Mutations in a minibinder against the probable DNA polymerase III subunit chi

A tryptophan on a helix was the most distinctive residue of the site on the target, the probable DNA polymerase III subunit chi. Nearby, a loop region offered a phenylalanine, several prolines and a mix of polar and charged side chains. Every structure and binding effect described here came from computation, not experiment.

Target sequence: MKFLIEDNIKFMQQFSIYHTSNELFLKAILRLIEKCYYSNFKSVILTTDVHQQEMLNKNLWTYSRKQFIPHGSKFDPQPAKQPIYITDELQNPNNASVLVIISPTDIAKILQVKEYIKVFKRIIIITDLLENLKELIIKINKFTGQENKIDCFTQNPIGTWNKIA

Starting 69-residue binder: MKEIIQDFADLSDEEIKELIKEAFEEMGELKSHIYEVERGKYKITIFIRLVDDNGEEYYAVHLTKEKLN

A model of the two together, with the target as the first chain:
């Protein structure tokens, strides 16, 4: 049995927070998933429940009239080949490097599961909640036990994203 | 989107039709399938999904091509 002198986890992870209104939320989620698909990285989309999964599945097909966004869930074969995997469980069946956490998922509870979080290079949180973004940044650093690189964006009413941190 | 268009431009219509036929044969009676094949220096992936759009069922097909090294 060997121990490396660097037992502490060196997180080289990037966190991004996308805050938008309830009215724009679904469209923002779909655009984010589309961006993930075209990024060359596999992604897991972590939803609150099966209802949110079903909503995303339906809307991903109808979002782009020119093409659908390939994705799978527990109801689809070949999870390891899926470029986008949608789930409400803490799993990584497609060996993704990107995690998207969709509010109202309990973000603090998920961030505490370090063995799950540490497998992802980038963690994206998208939310329509009125939670203070500063408080969310503090929670991310607290629960991961490190200072993280965190980019924060907010969407104005006309749909433009502005970086605020 | 730009890469998808460019990938298809390098394949003939006959080649595309044959690959789609192979993907459906491998899928059989399943409702979705991912077919992967190498052609020269490219990996071609075909995604197939049975879609229900307001009671109308059809198969959606999406092809990608990526360079191997």
């Amino acid at each position: 049995m060997k121990f490396l002198i660097e037992d502490n986890i060196k997180f080289m992870q990037q966190f991004s927070i996308y805050h938008t209104s309830n009215e724009l939320f679904l469209k923002a989620i779909l655009r984010l998933i589309e961006k993930c698909y075209y990024s060359n990285f596999k992604s897991v989309i972590l939803t609150t429940d099966v209802h949110q999964q079903e909503m995303l599945n339906k809307n991903l097909w109808t979002y782009s009239r020119k093409q659908f966004i390939p994705h799978g869930s527990k109801f689809d074969p070949q999870p390891a080949k899926q470029p986008i995997y949608i789930t409400d469980e803490l799993q990584n069946p497609n060996n993704a490097s990107v995690l998207v956490i969709i509010s109202p998922t309990d973000i603090a509870k998920i961030l505490q599961v370090k063995e799950y979080i540490k497998v992802f290079k980038r963690i994206i949180i998208i939310t329509d909640l009125l939670e203070n973004l500063k408080e969310l940044i503090i929670k991310i650093n607290k629960f991961t036990g490190q200072e993280n690189k965190i980019d924060c964006f907010t969407q104005n009413p006309i749909g433009t994203w502005n970086k605020i941190a | 989107m730009k890469e998808i268009i460019q990938d298809f431009a390098d394949l003939s219509d006959e080649e595309i039709k044959e690959l789609i036929k192979e993907a459906f044969e491998e899928m059989g009676e399943l409702k979705s399938h991912i077919y992967e094949v190498e052609r020269g220096k490219y990996k071609i992936t075909i995604f197939i999904r049975l879609v229900d759009d307001n009671g109308e069922e059809y198969y959606a097909v999406h092809l990608t091509k990526e360079k191997l090294n």

The binder met the site with three strands. On strand 2, S32 and H33 hydrogen-bonded to target D76 and Q78, respectively, while I34 and E36 lay against target K81. On strand 3, F47 rested on target P70 and P83, V51 touched target W61, and R49 formed a salt bridge with target D76. On strand 4, A60 and H62 contacted target F68. Each mutant was made from the running best, initially the starting design, and compared with it. All mutations were in the binder.

H33N+F47M replaced the histidine bonded to target Q78 and the phenylalanine lying on target P70 and P83. The mutant was predicted to bind much more weakly and was set aside. No reliable binding mode emerged. Flexible methionine may have covered the prolines less well than a flat ring, but the two mutations could not be separated.

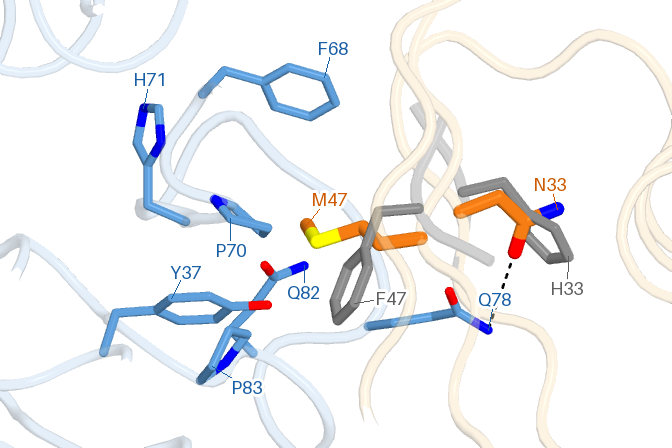
H33N+F47M near target F68, P70, Q78 and P83, with old side chains in gray, new ones in orange and target residues in blue. These views use one predicted model apiece and draw its polar contacts as dashes; the text goes by what most predictions agree on, which may be fewer bonds.

In I34H+Y58V, the isoleucine had made a backbone hydrogen bond to target Q78 and nestled against target K81 and Q82, whereas the tyrosine had only grazed target W61. This was a far poorer predicted binder, with no dependable placement, and was dropped. The more extensive contacts of I34 made its replacement the likelier cause, though this was not isolated.

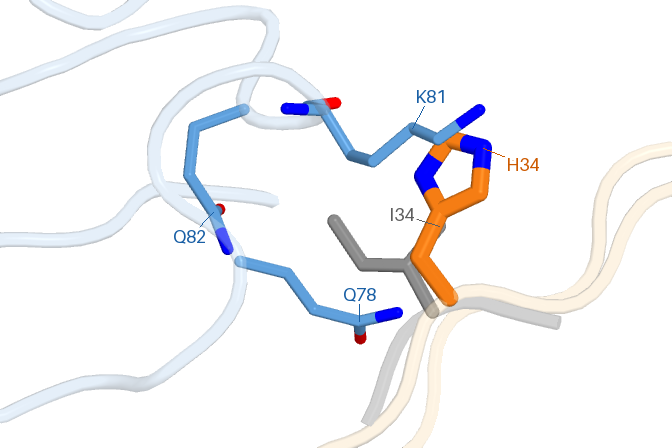
I34H with target Q78, K81 and Q82.

I34L+E36R changed the same isoleucine and the glutamate that formed a salt bridge with target K81. The pair was predicted to be severely damaging and was not kept. The complex could not be modelled with confidence. Arginine may have been repelled by the target lysine, and leucine, which branches farther from the backbone than isoleucine, may have fitted poorly.

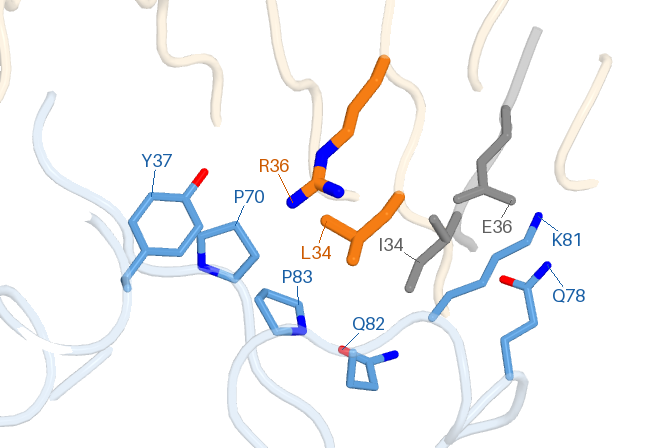
I34L+E36R with target Q78, K81, Q82 and P83.

E36V+Y58K replaced that glutamate and the tyrosine at the edge of target W61. The mutations were predicted to be tolerated, with no clear gain, and the starting design remained the running best. Neither new residue held a steady contact with the target. The salt bridge to target K81 thus appeared dispensable, at least in this combination, and valine is well suited to a strand.

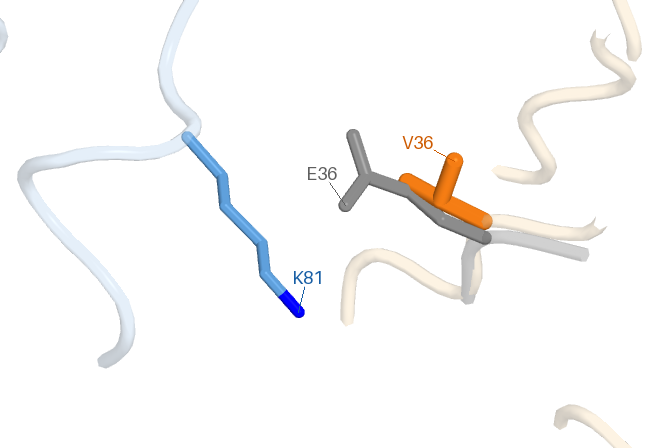
E36V with target K81.

H33W+H62Q exchanged two histidines. H33 had hydrogen-bonded to target Q78, while H62 had bonded to target Y37 and lain against target F68 and P70. The mutant was predicted to bind much more tightly and became the running best. Binder W33 packed against target P77 and Q78, and binder Q62 both touched target F68 and hydrogen-bonded to its backbone. A broad indole makes a good partner for proline, and a flexible amide can reach exposed backbone groups, so either or both could have contributed.

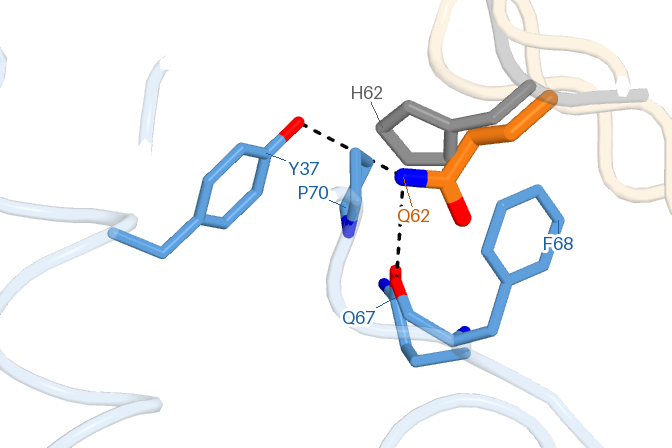
H62Q with target Y37, Q67, F68 and P70.

On this new background, I34E+A60L altered the isoleucine beside target K81 and Q82 and the alanine against target F68. Binding was predicted to weaken sharply, and the mutant was discarded. It had no convincing position on the target. Glutamate may have been a poor substitute for nonpolar packing, even beside a lysine, or leucine may have been too large for the alanine's space.

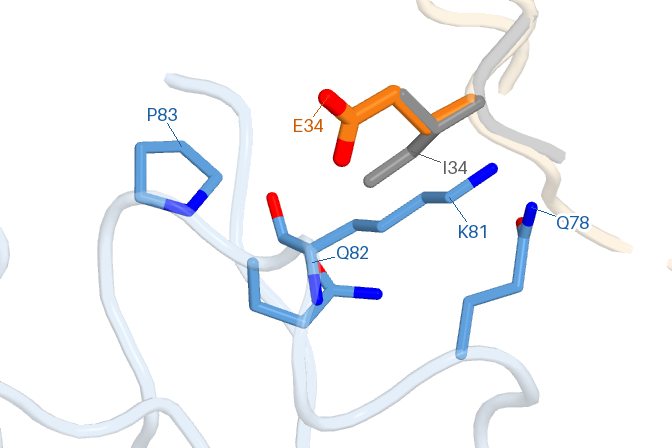
I34E with target Q78, K81, Q82 and P83, the mutant overlaid on the earlier design's pose.

F47G removed the ring that sat on target F68, P70 and P83. This mutation alone was predicted to be highly damaging and was rejected. Glycine barely reached target F68 and P70. Binder R49 and Q62 picked up contacts with those two residues, respectively, but the I34 contact with target Q82, the E36 salt bridge and the Q62 bond to the target backbone were lost. The ring probably both filled a hydrophobic patch and kept its neighbours in position.

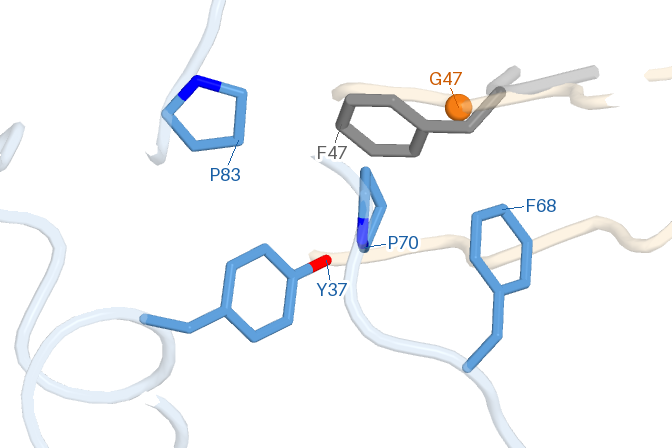
F47G with target Y37, F68, P70 and P83.

V61E+Q62L changed a valine that brushed target F68 and the glutamine bonded to that residue's backbone. The result was a much poorer predicted binder and was not carried forward. No trustworthy complex was obtained. Leucine could not supply the side-chain hydrogen bond, but placing a charge where a strand valine had been could also have disturbed the binder's own sheet.

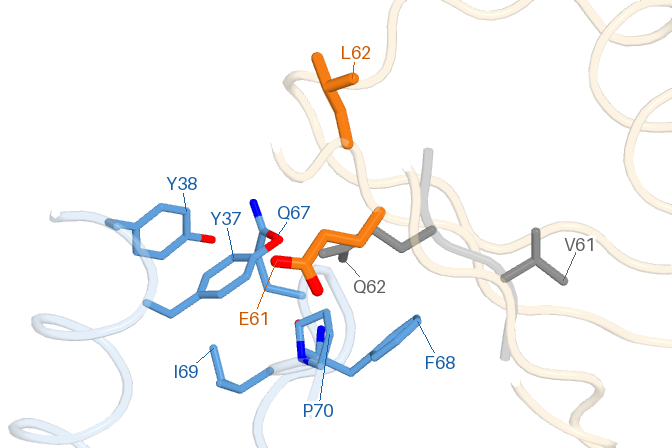
V61E+Q62L near target Y37, Q67, F68 and P70, the mutant overlaid on the earlier design's pose.

I34L+R49Q paired the leucine substitution beside target K81 and Q82 with replacement of an arginine that now bonded to target N57, lay on target W61 and formed a salt bridge with target D76. The mutant was predicted to bind far more weakly, leaving the running best unchanged. Binder L34 kept the backbone bond and the contact with target K81 but lost target Q82, and binder Q49 retained only target W61. Poorer packing at 34, the missing charge at 49, or both could have been responsible.

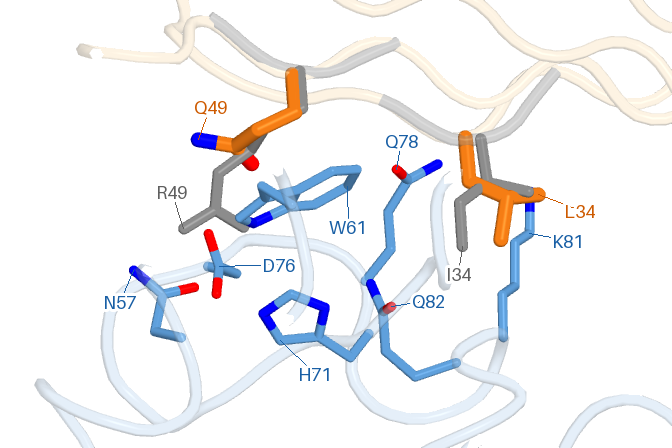
I34L+R49Q with target N57, W61, D76, Q78, K81 and Q82.

E36P put proline in place of the glutamate paired with target K81. It was predicted to weaken binding greatly and was set aside. The proline scarcely touched the lysine. Because E36V+Y58K had given up the same salt bridge at no evident cost, the likelier problem was the backbone: proline lacks an amide hydrogen and tends to distort a strand.

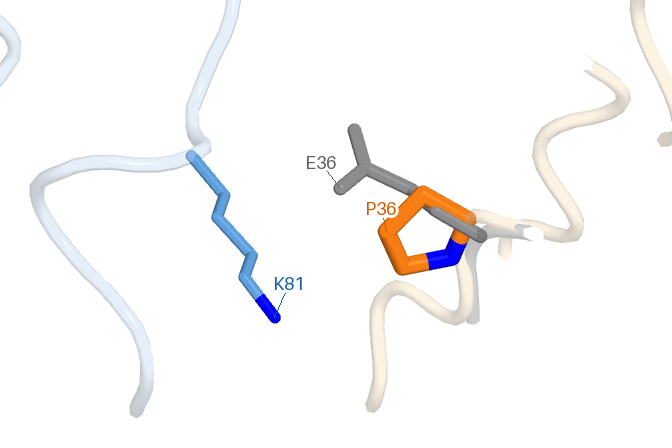
E36P with target K81.

A60N enlarged the small side chain facing target F68. The mutant was a poorer predicted binder and was not retained. Asparagine still touched target F68 and added a hydrogen bond to the backbone of target W61. That bond presumably did not repay the cost of fitting a larger, polar group beside aromatic residues.

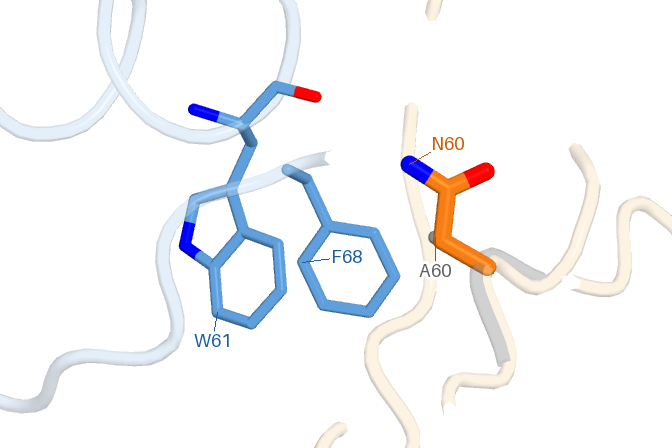
A60N with target W61 and F68.

Q6G+E36R removed a strand 1 glutamine that lightly touched target Y38 and Q67, and reversed the charge facing target K81. The combination was predicted to be very damaging and was dropped. Its placement on the target was uncertain. Charge repulsion was again plausible, but glycine could also have loosened strand 1, and E36R was not tested alone.

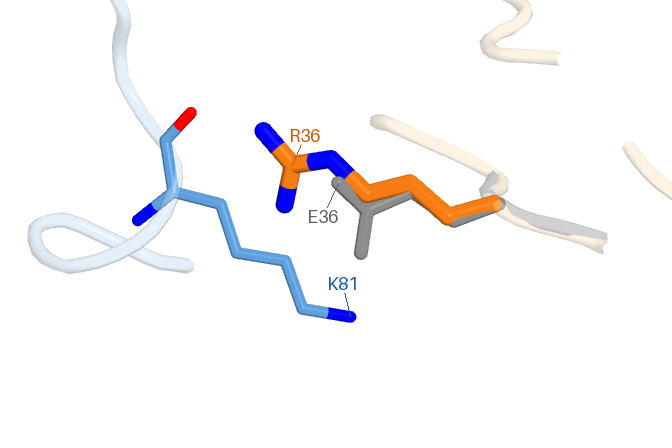
E36R with target K81, the mutant overlaid on the earlier design's pose.

I34T replaced the isoleucine against target K81 and Q82 with a smaller, polar residue that also branches close to the backbone. Much weaker binding was predicted, so the running best stood. Threonine kept the backbone bond to target Q78, still touched target K81 and hydrogen-bonded to target Q82, while the salt bridge from binder E36 disappeared. The new bond apparently could not replace the nonpolar bulk of isoleucine.

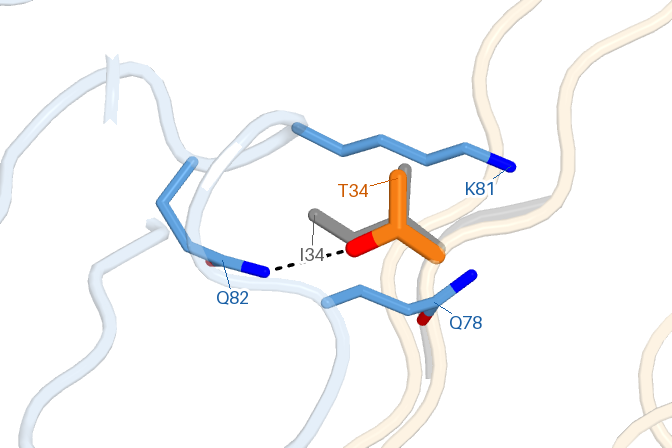
I34T with target Q78, K81 and Q82.

Q62I changed the glutamine that touched target F68 and bonded to its backbone. The mutant was predicted to bind about as tightly as the running best and did not replace it. Isoleucine packed against target F68 and P70, and binder A60 gained contact with target W61. Added packing may have offset the lost hydrogen bond, which suggested that losing this bond was not enough to explain the V61E+Q62L result.

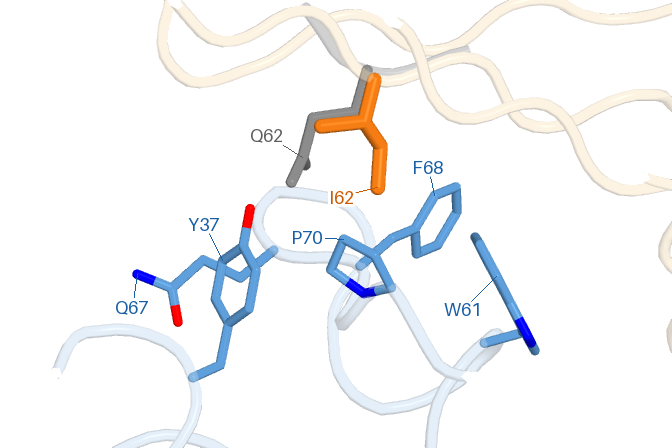
Q62I with target Y37, W61, Q67, F68 and P70.

R49K exchanged the arginine contacting target N57, W61 and D76 for another basic residue. Predicted binding was essentially unchanged, and arginine was retained. Lysine lost the bond to target N57 but preserved the packing on target W61 and the salt bridge to target D76. A long, positively charged side chain therefore seemed sufficient.

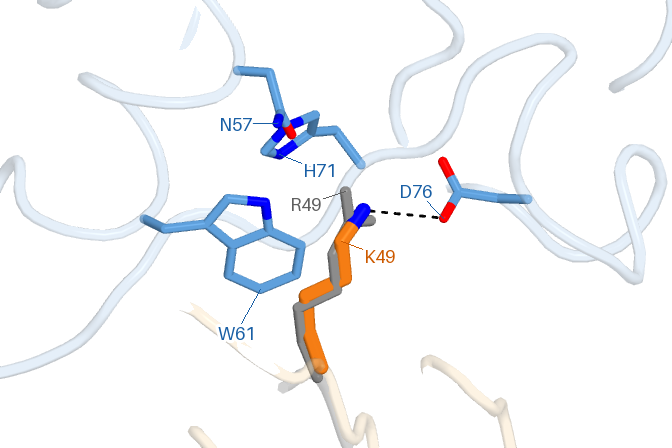
R49K with target N57, W61, H71 and D76.

L30I+F47M altered a loop leucine resting on target P77 and the phenylalanine on target F68, P70 and P83. The mutant was predicted to bind much more weakly and was rejected. No well-defined complex was found. The similar outcome of H33N+F47M, together with F47G, pointed to the loss of the ring, although a contribution from L30I could not be excluded.

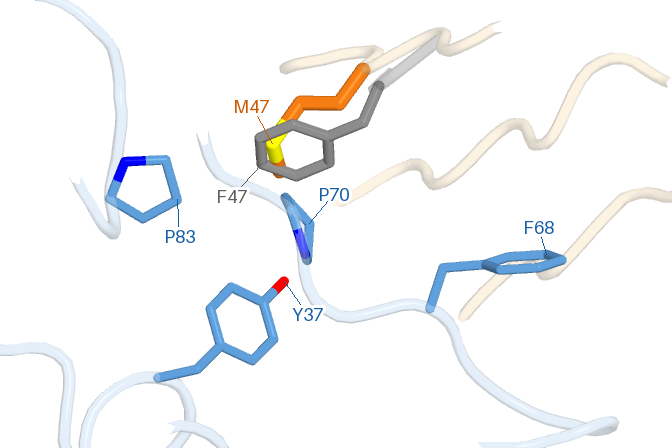
F47M with target Y37, F68, P70 and P83.

I34Y introduced an aromatic ring where isoleucine had met target K81 and Q82. It was predicted to weaken binding substantially and was not adopted. Tyrosine kept the backbone bond to target Q78 and the contact with target K81 but traded target Q82 for P83, while binder Q62 newly touched target Q67. With a smaller and a larger residue each disfavoured alone, this position seemed to depend on the particular shape of isoleucine.

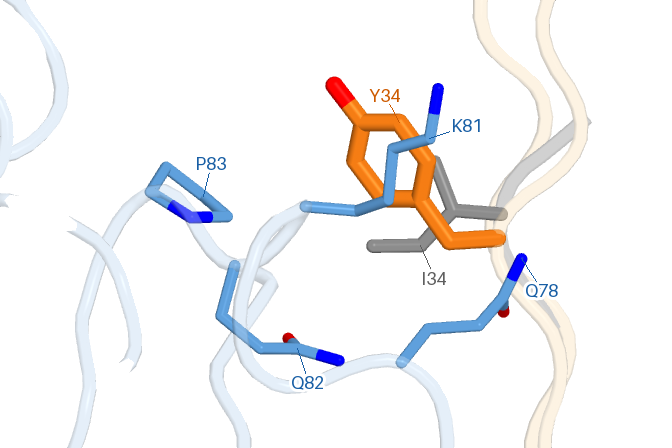
I34Y with target Q78, K81, Q82 and P83.

I16V shortened a helix 1 residue that had no steady contact with the target. The mutation was predicted to strengthen binding, and the mutant became the running best. Valine also stayed clear of the target, but binder Q6 now packed against target Q67 and hydrogen-bonded to the backbones of target K66 and F68. A small shift within the binder may have brought strand 1 closer, although the contacts did not show how.

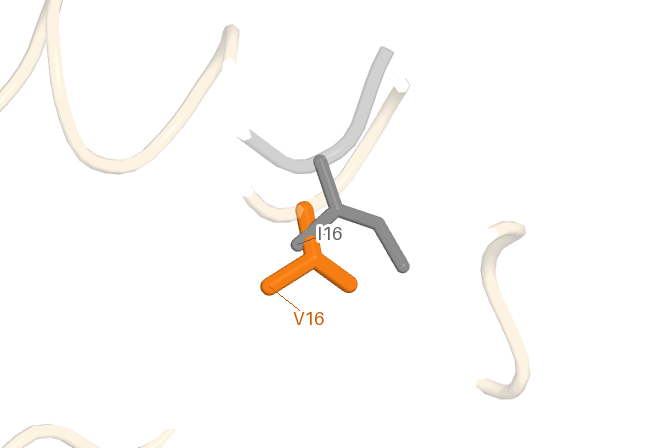
I16V, with no target residue close enough to be drawn.

The best design overall was I16V+H33W+H62Q, which had a confidently modelled interface and was predicted to bind much more tightly than the starting design. In this complex, binder Q62 also bonded to target Y37, binder I4 touched target F68, and binder D53 touched target T62.

Final binder sequence: MKEIIQDFADLSDEEVKELIKEAFEEMGELKSWIYEVERGKYKITIFIRLVDDNGEEYYAVQLTKEKLN

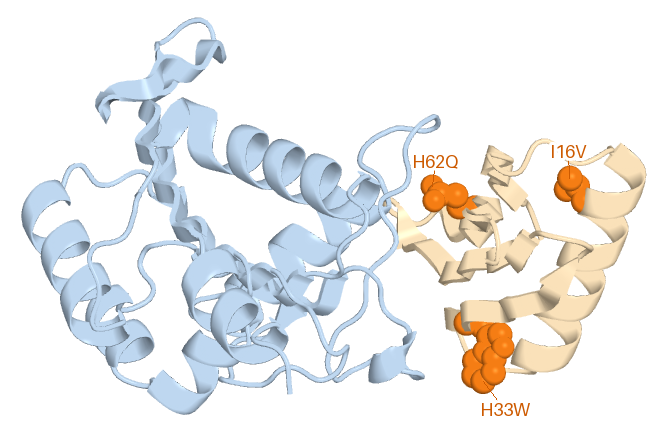
The final complex, with the target in pale blue, the binder in pale orange and side chains that differ from the start as orange spheres.

The predictions favoured an interface built on closely fitting nonpolar side chains: phenylalanine at binder position 47 over target P70 and P83, isoleucine at 34 against target K81 and Q82, and a small alanine at 60 beside target W61 and F68. Position 49 suited arginine or lysine, lying on target W61 and pairing with target D76. Tryptophan at 33, on target P77 and Q78, was favoured together with glutamine at 62, where isoleucine served about equally well. Valine at 16 was preferred, apparently indirectly, and came with hydrogen bonds from binder Q6 to the target backbone. Position 36 did not appear to require its salt bridge.

The predictions argued against removing the ring at 47, reshaping the side chain at 34, placing proline at 36, or trading a nonpolar fit at 34 or 60 for an extra hydrogen bond. Arginine at 36, methionine at 47, glutamine at 49 and leucine at 60 were also suspect, though each was seen only alongside another mutation.